A binder for this site on a DUF538 family protein from Pentapetalae had to cover exposed leucine and phenylalanine side chains while accommodating the hydroxyls, charges and open strand edge beside them. Burying greasy surface is generally favorable, but polar groups stripped of water need new partners.

The target sequence: MSSQETKTDQREGAEIYNGGGTICKQKANEILSTMNLPKGLLPLDNMTEIGYNKSTGYVWIKIKNKITHKFKAIGQNVSYDSEVTAFVENRRMRKLSGVKSRELFLWVTIADIAINDQDPTKITFATSTGLSRTFPVTAFEEE

The starting 64-residue minibinder: NGYSADDYRFNTKNPAMRGQLLDRMAELERMMASGKYSDDELRMMQSGYDILKILLAKFDEANQ

Predicted starting complex, target first:
Amino acid sequence: MSSQETKTDQREGAEIYNGGGTICKQKANEILSTMNLPKGLLPLDNMTEIGYNKSTGYVWIKIKNKITHKFKAIGQNVSYDSEVTAFVENRRMRKLSGVKSRELFLWVTIADIAINDQDPTKITFATSTGLSRTFPVTAFEEE
Amino acid sequence: NGYSADDYRFNTKNPAMRGQLLDRMAELERMMASGKYSDDELRMMQSGYDILKILLAKFDEANQ
Repeated sequence: MSSQETKTDQREGAEIYNGGGTICKQKANEILSTMNLPKGLLPLDNMTEIGYNKSTGYVWIKIKNKITHKFKAIGQNVSYDSEVTAFVENRRMRKLSGVKSRELFLWVTIADIAINDQDPTKITFATSTGLSRTFPVTAFEEE
Repeated sequence: NGYSADDYRFNTKNPAMRGQLLDRMAELERMMASGKYSDDELRMMQSGYDILKILLAKFDEANQ
């Protein structure tokens, strides 16, 4: 499924929350928790809108400004664009857009984040071509 | 810091992977030649380049 699969089709019938950062953060945390994903994957305090299509799992998040967050436990810098989209399912984000990781001194677009089925203490970040790295899930939990 | 080629996995059957590895290596070469980076940054970039070379060799070995 390409990144150009139309965003308009995926937003049809979606729940939309744009009443401020607290409401958006609460909804994002609810979606992550329901899908058994750590809340620290989206360390975004500046959300202006979140949309969720429950039937497809499609999520979009708008933030005021692009940010870079450092996950200190693993020494990784991850950037979040002004709009982040994904299909969220149990233990996985697919077709992720708007998220990049600092790898080998280069920004690399992350397309997939999944918890390992055989070892749920491990989470893997992958590009669209399949280049991936695996980290402990605890690196992405809230303090 | 502490990265090795063994920390990365990739699909050896994806024909686009080789070009992407080469593109990333070329980008690092350009950055390292630019004169914009400190000695510490250059050292880290060289380490990343060396890892990409290893990944490229692994890709080519798998597709001989």

Both the structures and the outcomes were computed, with effects on binding predicted from modelled interfaces and never measured.

In the starting model, the binder's first helix lay against target L106, T129 and L131, and its second helix covered target L104 and F105. Its N-terminal loop ran alongside the target strand carrying S132 and R133 and also reached target E103. Throughout, residues numbered above 100 belong to the target, and all others to the binder.

The first variant, R9H, changed a loop arginine whose backbone was hydrogen-bonded to that of target S132. With this mutation, binding would probably be unaffected, so the starting design remained the running best. Histidine kept the backbone bond, which needs no particular side chain, and the loss of a hydrogen bond between binder Y3 and target R133 carried no evident cost.

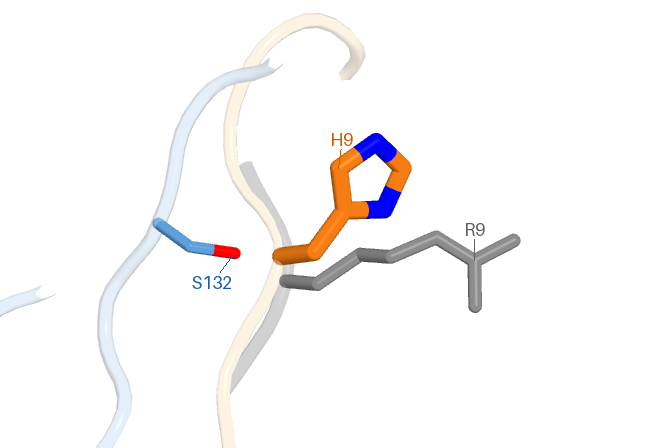
R9H beside target S132, with the old side chain in gray, the new one in orange and the target in blue. Dashes in these pictures mark polar contacts in a single prediction; the description keeps to bonds found in a majority of the models.

M45I altered a second-helix methionine that rested on target F105. The computed verdict for binding was no change, and the mutation was set aside. Isoleucine still met the ring, as now did binder M31 and Y37. Either hydrophobic side chain seemed adequate, and the extra contacts brought no clear benefit.

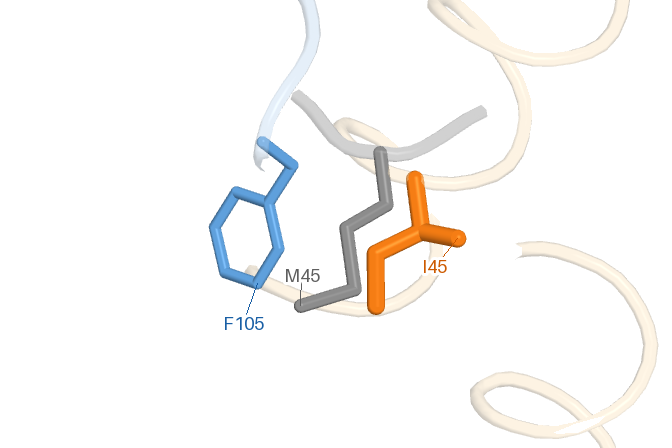
M45I next to target F105.

R24M replaced a first-helix arginine that lay against target L106. Its predicted effect on binding was strongly favorable, and the variant became the running best. Methionine touched both L106 and L131. Elsewhere, binder Q20 gained a hydrogen bond to target T127, and Y3 traded its bond to R133 for contacts with E103 and L104. The likeliest explanation was that a neutral side chain could settle among the target's leucines without the cost of partly burying a charge.

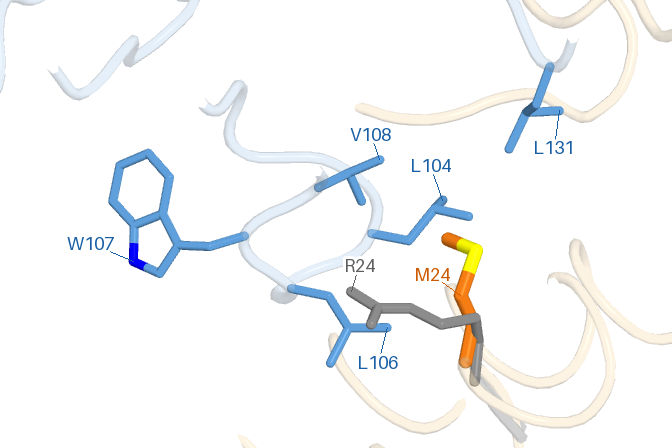
R24M among target L104, L106, W107, V108 and L131.

On that background, F10I changed a loop phenylalanine in contact with target L131. By the prediction, this would make binding stronger, and it was carried forward with R24M. Isoleucine only grazed G130 and L131, and binder Y3 lost its contact with E103, so the contacts did not explain the gain.

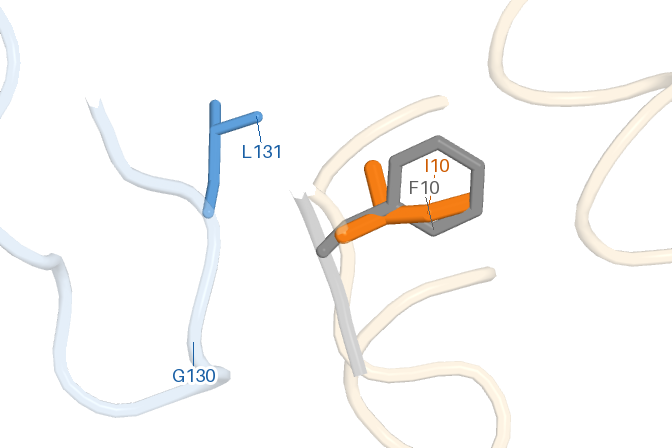
F10I near target G130 and L131.

R9Q returned to the arginine paired through its backbone with target S132. The mutant was expected to bind about as well as the running best and was not kept. Glutamine preserved the pairing and added a side-chain hydrogen bond to S132, which may have been worth little more than the bonds to water it replaced.

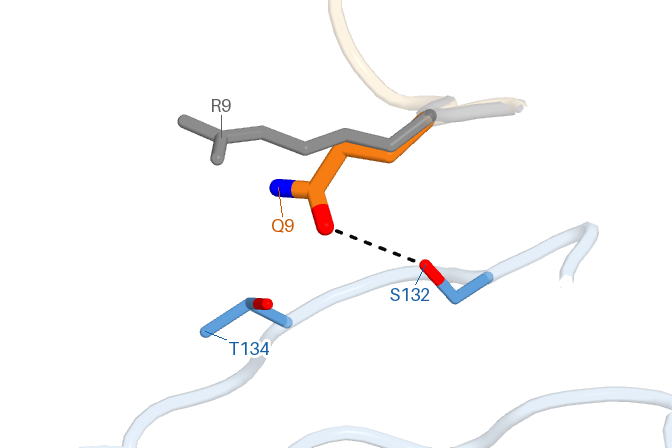
R9Q with target S132 and T134.

N11D put a carboxylate on a loop position that had only brushed target T129 and G130. Predicted affinity was maintained, and the asparagine stayed. Aspartate sat more snugly against G130, but a glycine offers little surface to bury and no countercharge, which probably limited the effect.

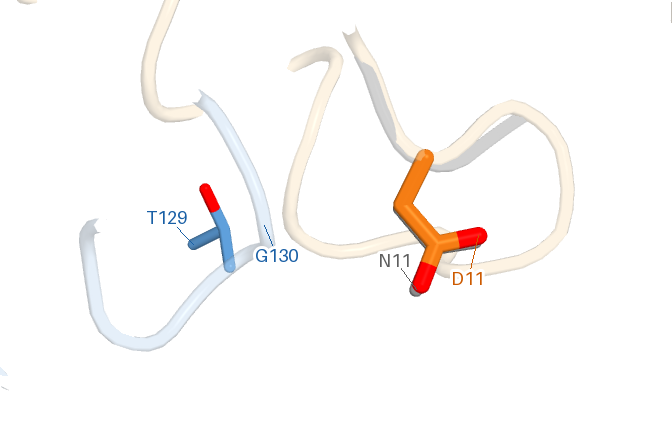
N11D beside target T129 and G130.

Q20E changed a first-helix glutamine that hydrogen-bonded to target T127 and T129 and also touched L131. If it were made, binding would probably stay as it was, and the running best stood. Glutamate lost the L131 contact but held both threonines, presumably because their hydroxyls can donate to a carboxylate as well as to an amide.

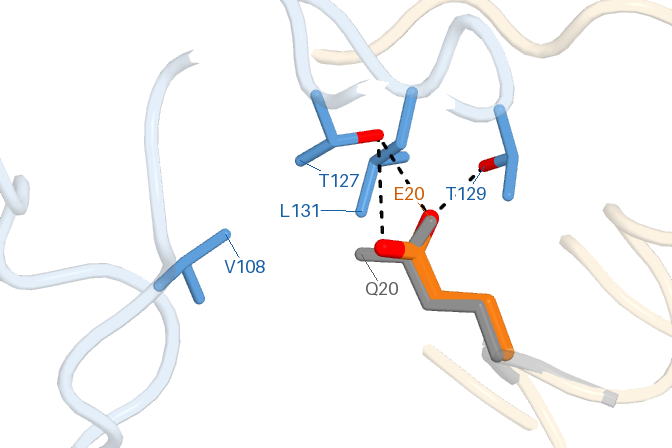
Q20E with target V108, T127, T129 and L131.

Y3M replaced a loop tyrosine that by then leaned on target L104. The modelled verdict was no real change in binding, so tyrosine was retained. Methionine covered L104 in its place, while binder M31 slipped off F105. An aromatic ring was apparently not required here.

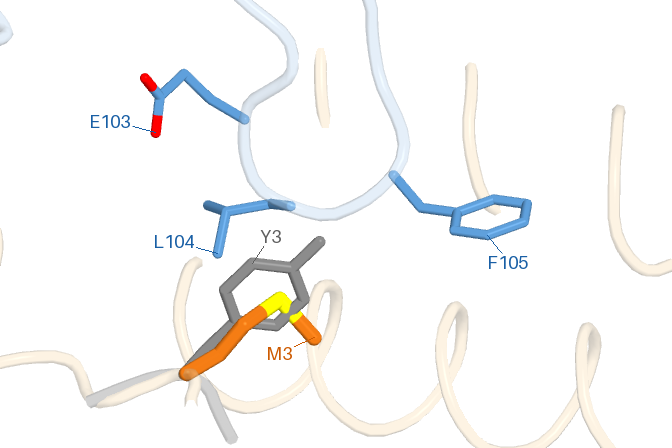
Y3M near target E103, L104 and F105.

I51V trimmed one carbon from a second-helix residue that sat against target L104. The computed call on binding was favorable, and it joined R24M and F10I in the running best. Valine still touched L104, while binder Y3 reached F105 and binder D7 formed a salt bridge with target R133. The smaller side chain may have let the binder seat slightly differently, since the new contacts appeared in the loop, away from the mutated helix.

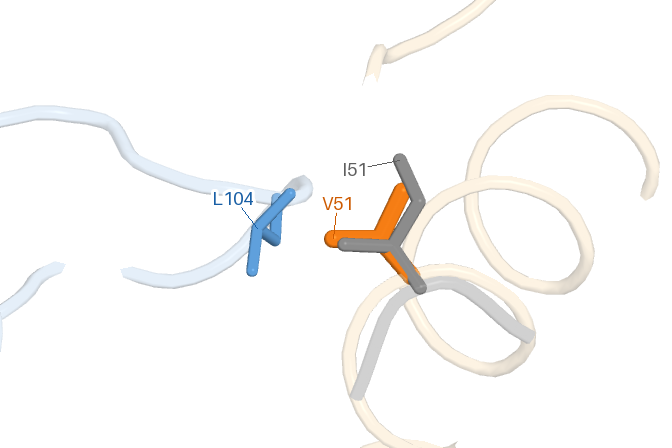
I51V against target L104.

M24L exchanged the methionine spanning target L106 and L131 for a branched side chain. On this prediction, binding would be little different, and methionine was kept. Leucine held L106 but no longer reached L131. This suggested that the large gain from R24M owed more to replacing arginine with something hydrophobic than to the L131 contact itself.

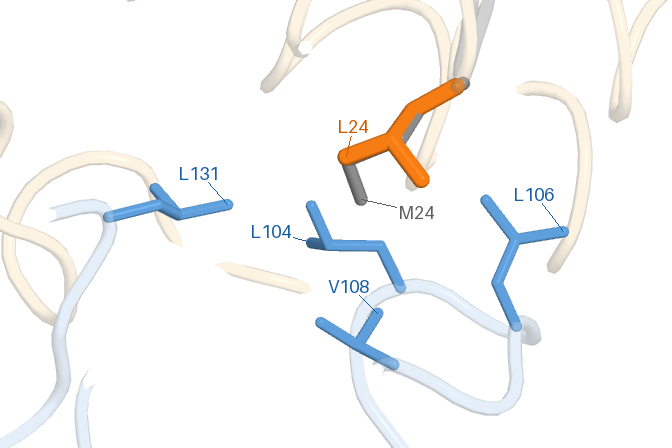
M24L among target L104, L106, V108 and L131.

N14H altered a loop asparagine that hydrogen-bonded to the backbone of target T129. The mutant was predicted to bind much as the running best did, and it went no further. Histidine rested against T129 without that bond, and binder D7 fitted less closely against R133. The new surface contact may have roughly offset what was lost.

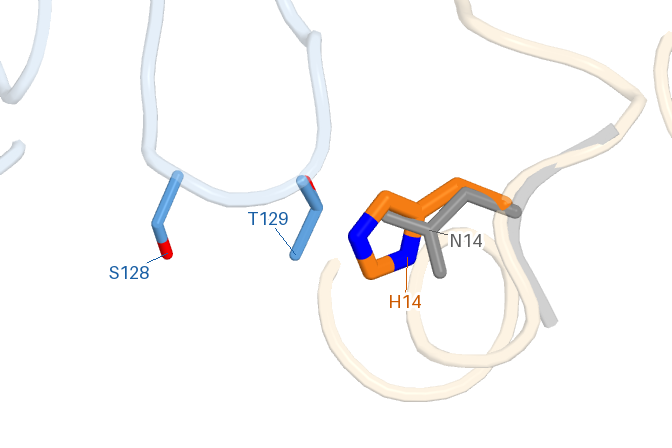
N14H beside target S128 and T129.

R9D reversed the charge at the position whose main chain bonded to target S132. Computed affinity held steady, and arginine remained. The backbone bond survived again, and the indifference to charge suggested that this side chain contributed little to the interface.

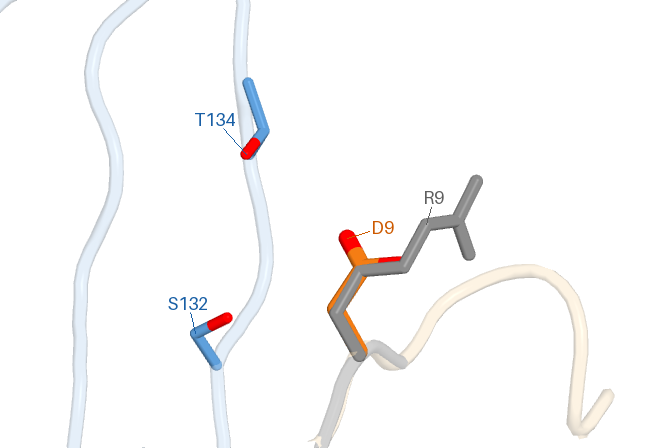
R9D with target S132 and T134.

L28R introduced a charge where a first-helix leucine met target L106. With this mutation, binding would probably be compromised, and the prediction left leucine in place. Arginine touched F105 and L106 and even hydrogen-bonded to the backbone of L104 and F105, but the D7 salt bridge to R133 and the M31 contact with F105 disappeared. The new bonds probably could not pay for those losses and for drawing a guanidinium group out of water onto a greasy patch.

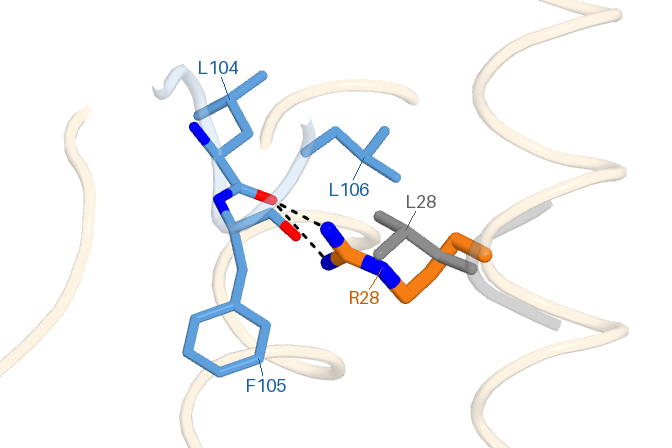
L28R against target L104, F105 and L106.

R9H was then tried on the background of F10I/R24M/I51V, where the arginine still made its backbone bond to target S132. The predicted verdict was no change in binding, and it was not adopted. Histidine made the same bond, just as it had in the starting design.

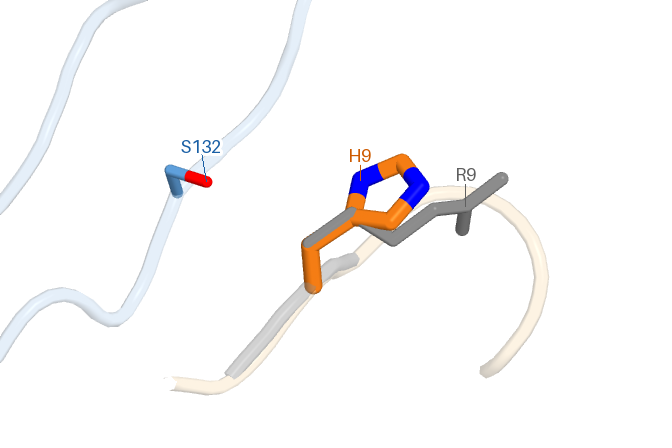
R9H next to target S132.

Y8E replaced a loop tyrosine that hydrogen-bonded to target E103 and lay against E103, L104, L131 and R133. Its modelled effect on binding was unfavorable, so tyrosine stayed. Glutamate still touched L104 and R133 but gave up L131 and the hydrogen bond, and it placed a negative charge near E103. The D7 salt bridge also broke, although binder M24 picked up target V108. Charge repulsion and the missing ring probably both contributed, but this variant could not separate them.

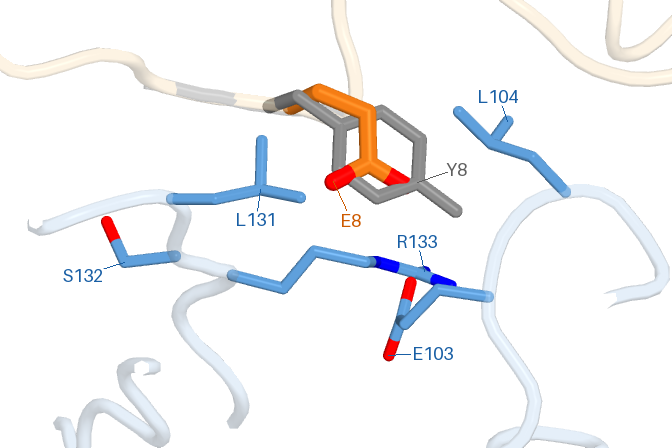
Y8E among target E103, L104, L131, S132 and R133.

Q20M removed the amide that hydrogen-bonded to target T127 and T129. By the prediction, binding would be about the same, and glutamine was retained. Methionine lay against both threonines without bonding to either, which implied that covering them could serve about as well as pairing with their hydroxyls.

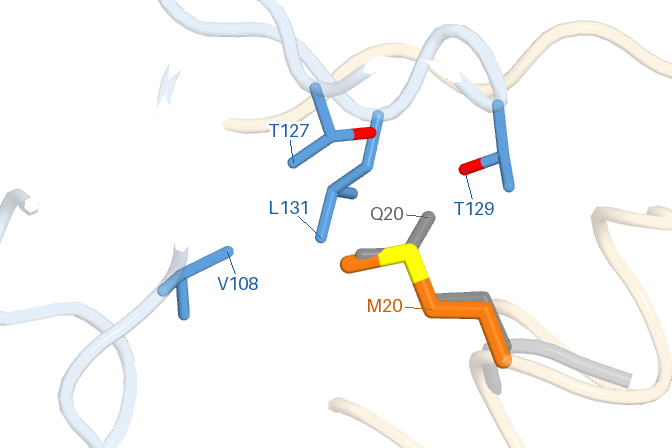
Q20M with target V108, T127, T129 and L131.

The best design overall was F10I/R24M/I51V, which ranked far above the start in predicted binding and had a confidently modelled interface.

Its sequence: NGYSADDYRINTKNPAMRGQLLDMMAELERMMASGKYSDDELRMMQSGYDVLKILLAKFDEANQ

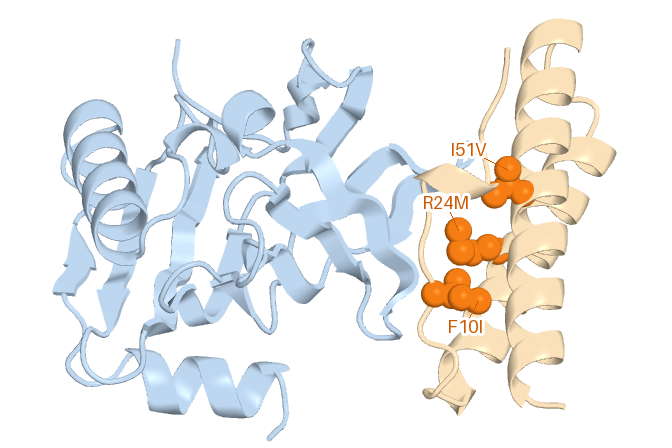
The final complex, with the target in pale blue, the binder in pale orange and the side chains that differ from the start as orange spheres.

Above all, the predictions favored uncharged, hydrophobic cover for target L104, F105 and L106. Binder positions 24 and 28, both facing L106, made the clearest case: methionine or leucine served at 24 and leucine at 28, while arginine was worse at each. M31, M44 and M45 helped surround F105, with isoleucine tolerated at 45, and V51 and L52 covered L104. More bulk was not always preferred, since valine outranked isoleucine at 51 and isoleucine outranked phenylalanine at 10.

Around that patch, the models favored tyrosine at binder position 8, where it could lie against the target's leucines and hydrogen-bond to E103. Position 9 paired with S132 through its backbone and accepted every side chain tried, and positions 3, 11, 14 and 20 also tolerated their substitutions. The salt bridge from binder D7 to target R133 appeared with one gain and vanished with both setbacks, though no variant tested it directly. What the predictions argued against was arginine facing L106 from position 24 or 28, even when it made extra hydrogen bonds, and an acid at position 8 beside target E103.